Scientist: The target is a Rieske domain-containing protein from Actinomycetes.

Target sequence: MTDGAPGRAADWKVVATIDDLWEGDVGEFYADGLPILLVHLRSGEIRAFAGACPHAGFPLADGDVDGGVLTCSAHSWEFDLDTGAGLNPDNCQLMRYQVRRDGDLIAVAVPQNGVKT

Starting minibinder: SLPELYKALALYLMEEAEYIYDRVFASGKYSEEEKERIYDKLKEIRRLARIIVINPYRRSEEIMRKIMEIINQ

Predicted structure:
């Protein structure tokens, strides 16, 4: 390990355009094969979470969305789409990724090579 | 093949949902409440269609049936 060389803690990956995800919508996108759940909140803000349900790894984007709550299609675990917090059960949290817009492009910051510290 | 047909139909539905909404928004003939209801339907159709596009080999017939139910509302 080279102690004096700066390493990247994360890498920004373009995963979508703003036209790919309407306001109020969710969808599955990929950052170098990593499944990402993107959320376009009614406020206009974008959230990015891990795309796989923490219970059994099923795609979260396949779930039912109602009133800002996503219900996973496999075992009906519920998540708050603004925060990623588990609601039922309430003892879990979706991993959240940083998001930015570059014009019409949506990019997500993902860990690279297990991010060294 | 049947999965490829579902994928093609799903892609078409995504494009049509965008086109229809753009026309509704531009028309000036709809109240804000009507636009919101139309937007919500088109958004859900597009979301479901995209699930088919991502993996047309899983749940495509079920999901297409859900899309058709929304269309017929």
């Amino acid at each position: 390990m080279t102690d004096g060389a700066p390493g990247r803690a994360a890498d920004w990956k373009v995963v979508a355009t703003i036209d790919d995800l309407w306001e109020g919508d969710v969808g599955e996108f990929y950052a170098d094969g990593l499944p990402i759940l993107l959320v376009h909140l009614r406020s206009g803000e974008i959230r990015a979470f891990a795309g796989a349900c923490p219970h059994a790894g099923f795609p979260l984007a396949d779930g039912d969305v109602d009133g800002g709550v996503l219900t996973c299609s496999a075992h009906s675990w519920e998540f708050d789409l603004d925060t990623g917090a588990g609601l039922n059960p309430d003892n879990c949290q979706l991993m959240r990724y940083q998001v930015r817009r570059d014009g019409d492009l949506i990019a997500v910051a993902v860990p690279q090579n297990g991010v060294k510290t | 093949s049947l999965p490829e047909l579902y994928k093609a139909l799903a892609l078409y539905l995504m494009e049509e949902a965008e086109y229809i909404y753009d026309r509704v928004f531009a028309s000036g003939k709809y109240s804000e409440e009507e636009k919101e209801r139309i937007y919500d339907k088109l958004k859900e159709i597009r979301r479901l269609a995209r699930i088919i596009v991502i993996n047309p080999y899983r749940r495509s017939e079920e999901i297409m049936r859900k899309i058709m139910e929304i269309i017929n509302q």

Colleague: All structures and changes in binding here are computed predictions, with nothing measured.

Scientist: What happens with asparagine in place of the binder's Glu61?

Colleague: The mutant ranks about the same. Neither side chain at this helix 3 position keeps a steady contact with the target, so the start remains the working design.

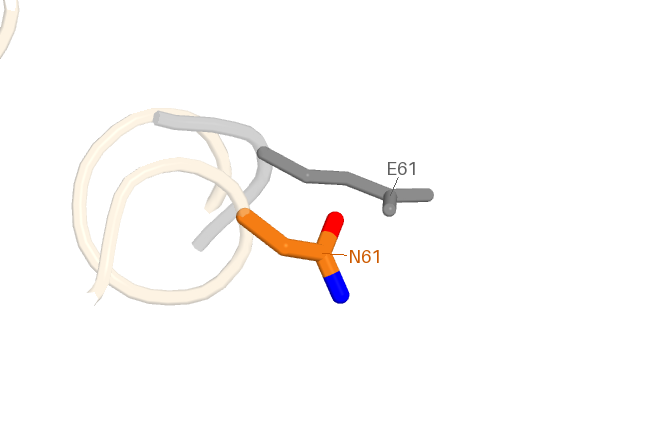
Asparagine (orange) in place of Glu61 (gray), with no target residue (blue in other close-ups) near enough to draw. Only one of the repeated predictions is pictured each time, with dashes for its possible hydrogen bonds; the description keeps to bonds found in a majority of the models.

Scientist: And tryptophan in place of Arg58, in the binder's loop?

Colleague: That ranks worse. Arginine forms a salt bridge with the target's Asp62, which a neutral ring cannot do. That loss may be the cause, though the mutant's placement is uncertain.

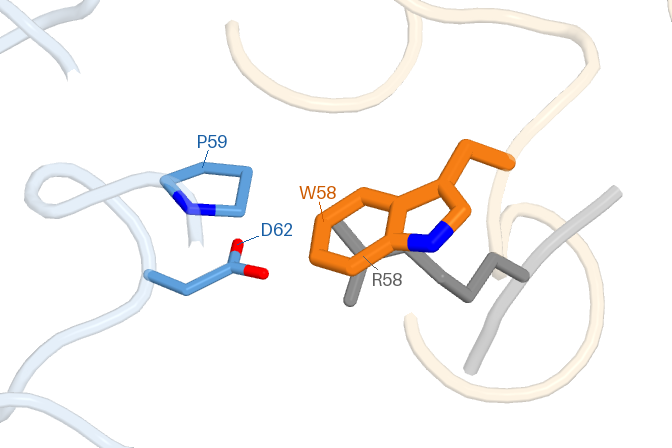
Tryptophan in place of Arg58, beside target Pro59 and Asp62.

Scientist: What about lysine in place of Arg47, on helix 2?

Colleague: It is predicted to bind worse. Arginine rests against target Asp25 and hydrogen-bonds to the backbone of Ala61 and Gly63. Lysine's contacts are unresolved, but it keeps the charge, suggesting that arginine's branched tip matters.

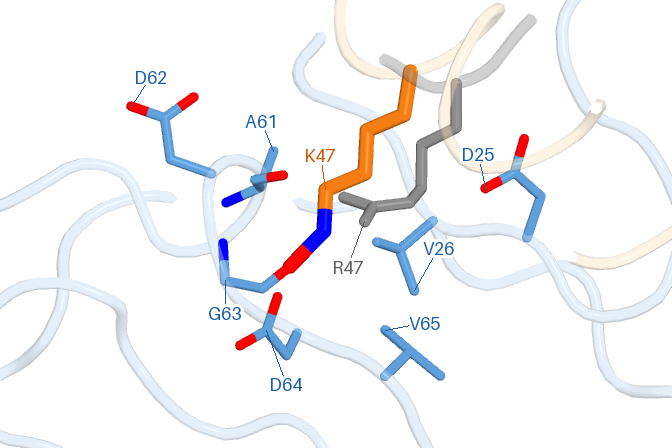
Lysine in place of Arg47, near target Asp25, Ala61 and Gly63.

Scientist: Lysine in place of Ile51, a turn further along?

Colleague: This mutant ranks worse. Isoleucine lies against target Asp62, and lysine yields no reliable arrangement despite that nearby acid. Compact packing may count for more than charge here.

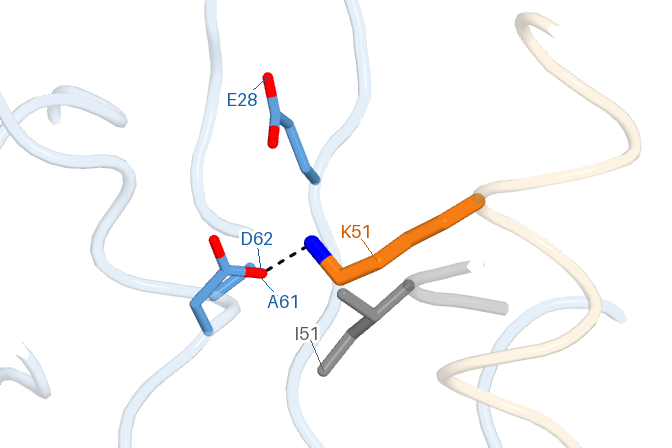
Lysine in place of Ile51, with target Glu28, Ala61 and Asp62.

Scientist: How does asparagine in place of Tyr39 fare?

Colleague: It ranks worse. This helix 2 tyrosine touches target Trp22 and Glu23, hydrogen-bonding to the latter's backbone. Asparagine is probably too short to do the same, although its position is unclear.

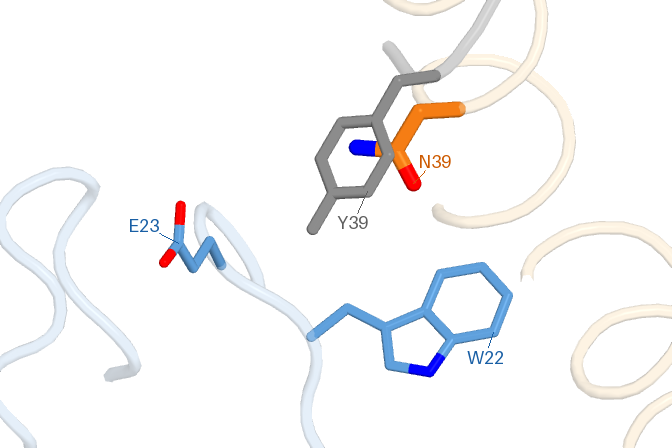
Asparagine in place of Tyr39, beside target Trp22 and Glu23.

Scientist: And tyrosine in place of Arg50, on the same helix?

Colleague: Predicted binding is worse. Arginine hydrogen-bonds to the target's Glu28 backbone and leans on Phe29. The mutant has no dependable structure, but a rigid, neutral ring may suit this acidic surface poorly.

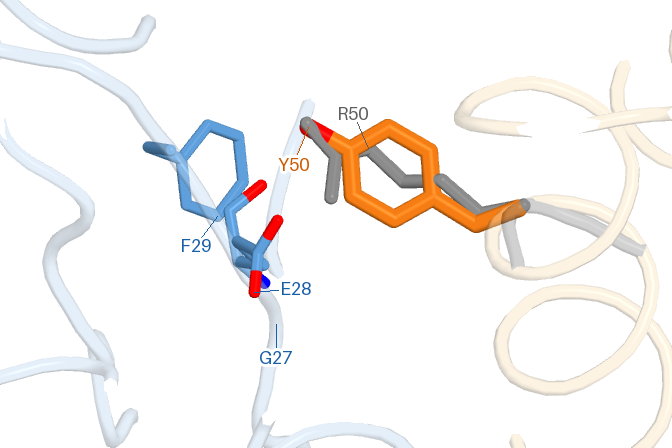
Tyrosine in place of Arg50, overlaid on the working design's pose near target Gly27, Glu28 and Phe29.

Scientist: On helix 1, what does lysine in place of Ala17 do?

Colleague: The mutant ranks worse. Alanine only grazes target Trp22, and the lysine mutant cannot be placed with confidence, so the contacts leave this unexplained.

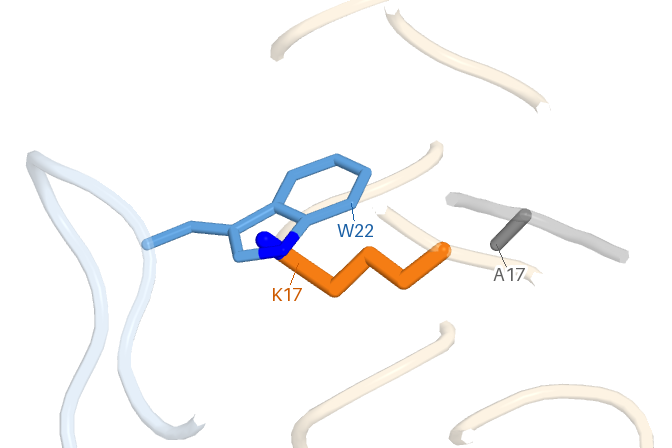
Lysine in place of Ala17, overlaid on the working design's pose beside target Trp22.

Scientist: Next door, leucine in place of Glu18?

Colleague: It is predicted to bind worse. Glutamate sits against target Trp22. Leucine might seem a natural partner for that ring, but without a trustworthy arrangement the reason stays open.

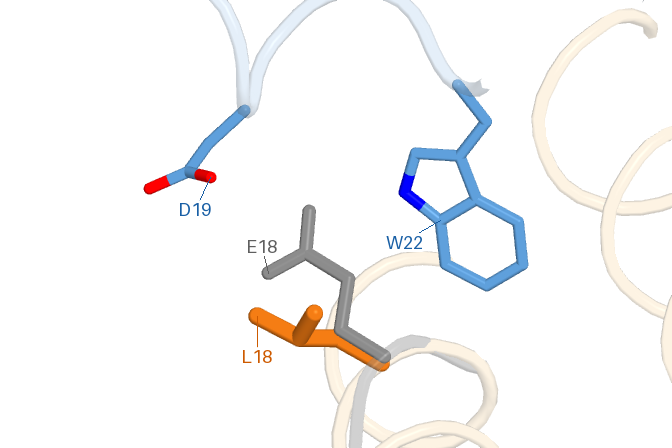
Leucine in place of Glu18, overlaid on the working design's pose near target Asp19 and Trp22.

Scientist: What about serine in place of Asp40, on helix 2?

Colleague: That ranks worse. Aspartate makes a salt bridge with target Arg42. Serine's contacts are uncertain, but giving up the charge pair is a likely cost.

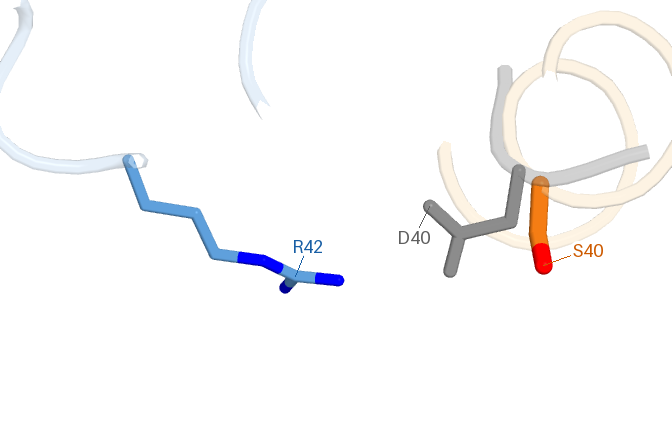
Serine in place of Asp40, beside target Arg42.

Scientist: Further along that helix, tyrosine in place of Arg46?

Colleague: The prediction is for worse binding, so the start is still the working design. Arginine hydrogen-bonds to the backbone of target Asp19 and Asp20 while lying against Asp20 and Trp22. Where tyrosine would sit is unclear, but its single hydroxyl is probably a poor substitute for arginine's several hydrogen-bond donors.

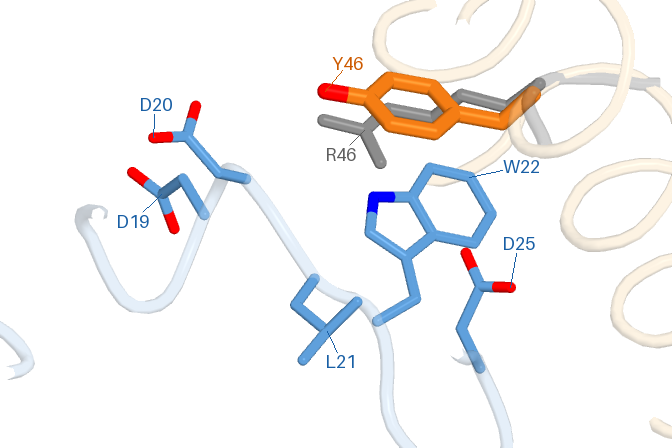
Tyrosine in place of Arg46, overlaid on the working design's pose near target Asp19, Asp20 and Trp22.

Scientist: And arginine in place of Tyr21, on helix 1?

Colleague: It ranks far better and becomes the working design. Arginine keeps tyrosine's contact with target Trp22 and adds a salt bridge to Asp19, plausibly the main gain.

Other contacts shift too. Binder Arg47 gains target Val65 but loses its hydrogen bond to Ala61, while binder Arg50 leaves target Glu28 and Phe29 for the Asp20 backbone. The binder's Glu18 now lies near target Asp19, another negative charge.

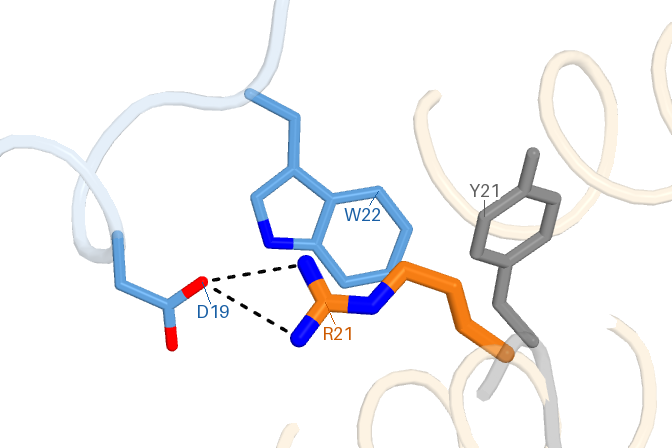
Arginine in place of Tyr21, with target Asp19 and Trp22.

Scientist: What does lysine in place of Glu18 do in that design?

Colleague: This mutant is predicted to bind better, and the mutation is kept. Glutamate touches target Trp22 but sits close to the like charge of Asp19. Lysine gives up the ring contact, settles against Asp19 and forms a salt bridge with it. Turning repulsion into attraction probably explains the gain. Leucine, tried in the starting design, offers no such pairing. Meanwhile, binder Arg50 regains target Phe29, and binder Arg46 loses its hydrogen bond to the target's Asp20 backbone.

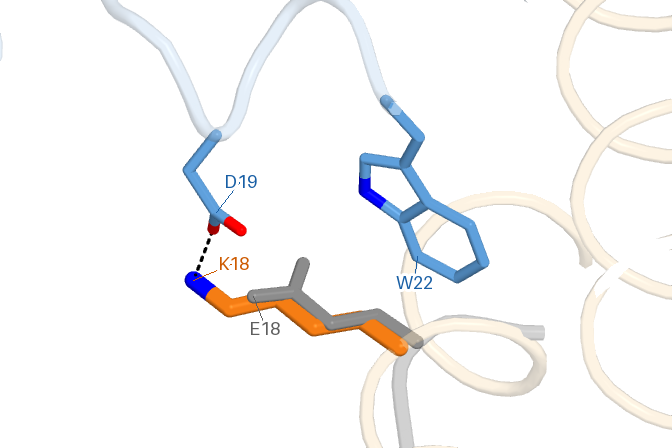
Lysine in place of Glu18, beside target Asp19 and Trp22.

Scientist: Back on helix 2, how about methionine in place of Arg47?

Colleague: It ranks far worse. In the working design, arginine hydrogen-bonds to the backbone of target Gly63 and touches Val65. No reliable arrangement emerges for the mutant. Methionine is long and flexible but has neither the charge nor the hydrogen-bond donors, so nonpolar contact alone seems insufficient here.

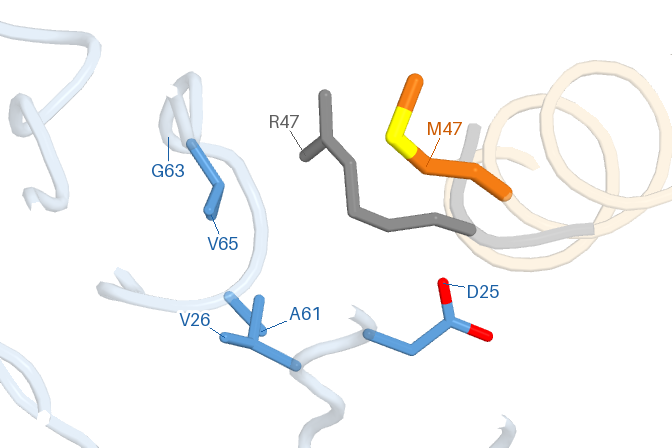
Methionine in place of Arg47, near target Asp25, Gly63 and Val65.

Scientist: And valine in place of Lys43, a turn earlier?

Colleague: That ranks better and becomes the working design. Lysine contacts target Trp22, Gly24 and Asp25 and hydrogen-bonds to the Gly24 backbone, but it also brings a positive charge close to target Arg42. Valine keeps only the Trp22 and Asp25 contacts. Relief from that repulsion, together with a nonpolar surface beside the ring, may outweigh the lost hydrogen bond. Elsewhere, binder Lys18 picks up target Trp22 as binder Leu42 lets go of it, and binder Arg47 reaches target Val26.

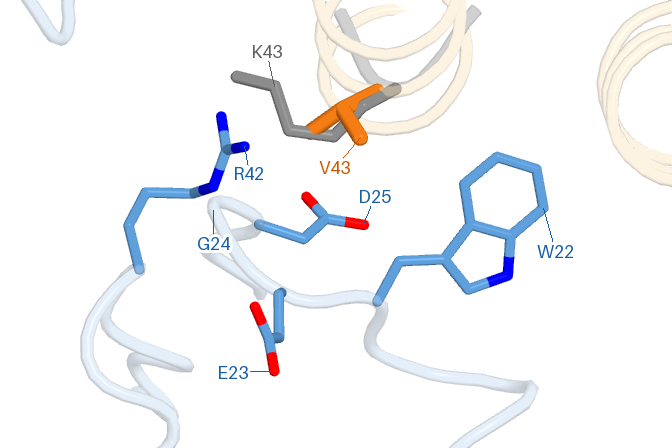
Valine in place of Lys43, with target Trp22, Gly24, Asp25 and Arg42.

Scientist: What happens with leucine in place of Tyr39?

Colleague: The mutant is predicted to bind worse. Leucine still meets target Trp22, but it loses both tyrosine's packing against Glu23 and the hydrogen bond to that residue's backbone. Taken with the asparagine mutant, this suggests that the position needs the reach of the ring and the hydroxyl at its end.

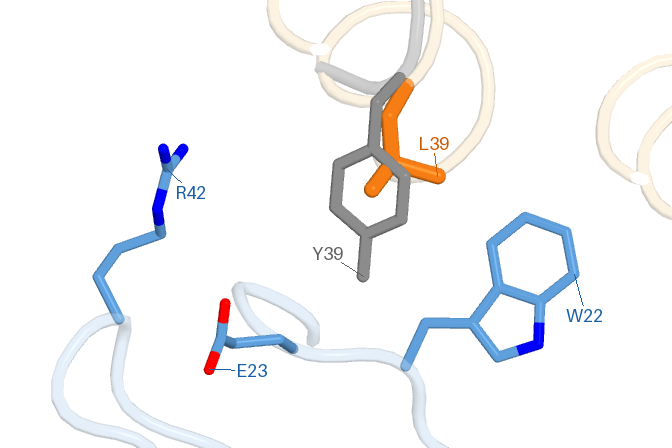
Leucine in place of Tyr39, beside target Trp22, Glu23 and Arg42.

Scientist: Tyrosine in place of Arg47?

Colleague: Predicted binding is far worse. Arginine now lies against target Val26 and Val65 while holding its hydrogen bond to the Gly63 backbone. The mutant's placement is too uncertain to read contacts from. Since lysine, methionine and tyrosine all fall short, the site appears to favor arginine's particular combination of length, charge and a flat, hydrogen-bonding tip.

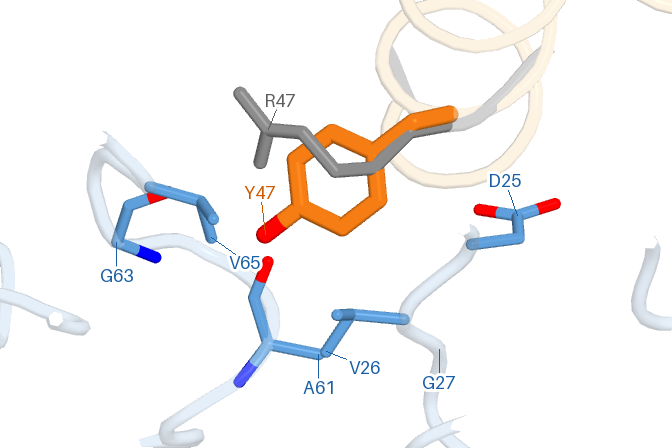
Tyrosine in place of Arg47, overlaid on the working design's pose near target Val26, Gly63 and Val65.

Scientist: Toward the end of helix 2, what about phenylalanine in place of Ile54?

Colleague: It ranks worse. Both side chains rest on target Glu28, so the larger ring finds no new partner, and binder Ile51 loses its contact with target Ala61. The extra bulk may disturb the packing nearby.

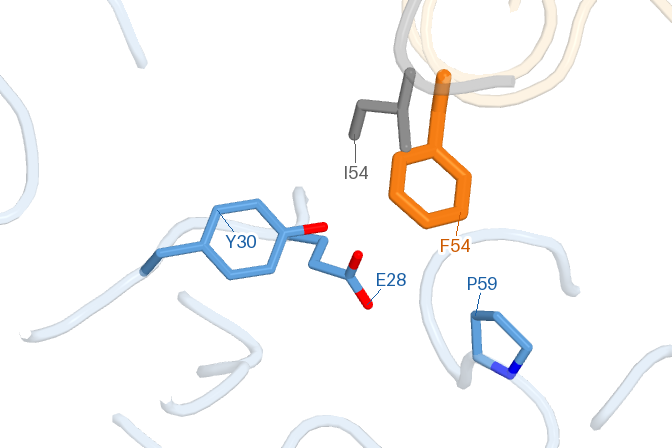
Phenylalanine in place of Ile54, with target Glu28, Tyr30 and Pro59.

Scientist: And asparagine in place of Val43?

Colleague: This one is predicted to bind worse, so valine stays. Asparagine keeps the contacts with target Trp22 and Asp25 and adds a hydrogen bond to the Glu23 backbone, and binder Leu42 touches Trp22 again. However, binder Lys66 loses its salt bridge with target Asp64. That loss, or the cost of taking a polar amide out of water, could be responsible, but the contacts do not settle it.

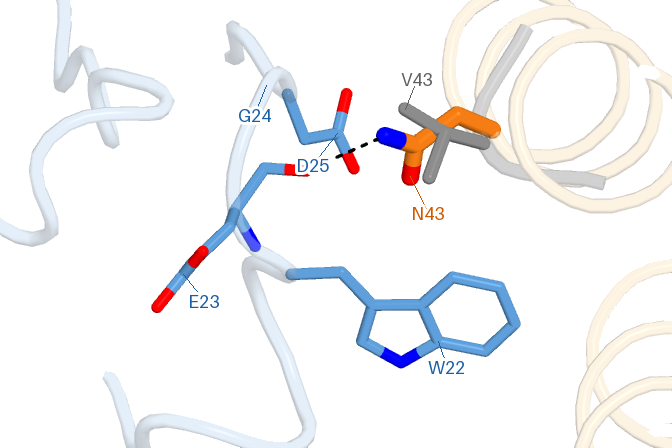
Asparagine in place of Val43, near target Trp22, Glu23 and Asp25.

Scientist: Which design ranks best overall?

Colleague: The one with lysine in place of Glu18, arginine in place of Tyr21 and valine in place of Lys43. It ranks far better than the start, and its interface is predicted with confidence.

Final minibinder: SLPELYKALALYLMEEAKYIRDRVFASGKYSEEEKERIYDKLVEIRRLARIIVINPYRRSEEIMRKIMEIINQ

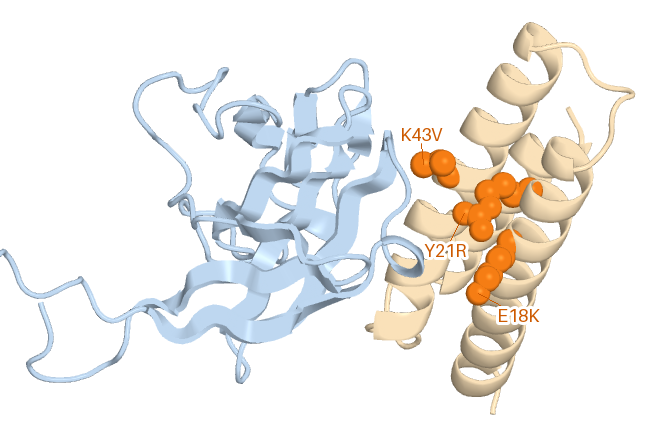
The whole final complex, with the target pale blue, the binder pale orange and the side chains that differ from the start as orange spheres.

Scientist: So what does this target want from a binder?

Colleague: The predictions favor positive side chains facing its largely acidic surface, with close packing around its Trp22. On the binder's helix 1, Lys18 and Arg21 do both, touching that ring and pairing with target Asp19.

Helix 2 carries most of the interface. Its Arg46, Arg47 and Arg50 all hydrogen-bond to the target's backbone, and Arg50 also pairs with target Asp25. Around them, the favored binder residues are tyrosine at 39, a small nonpolar valine at 43, and isoleucines at 51 and 54. Beyond that helix, binder Arg58 and Arg59 hold target Asp62, and binder Lys66 pairs with target Asp64.

The predictions argue against replacing the arginines at 46, 50, 58 and especially 47, shortening Tyr39, or putting a bulky ring at 54. Nor does positive charge help everywhere: lysine at 17 or 51 ranks worse, and near the target's Arg42 the binder is predicted to do best with an acid at 40 and a nonpolar side chain at 43.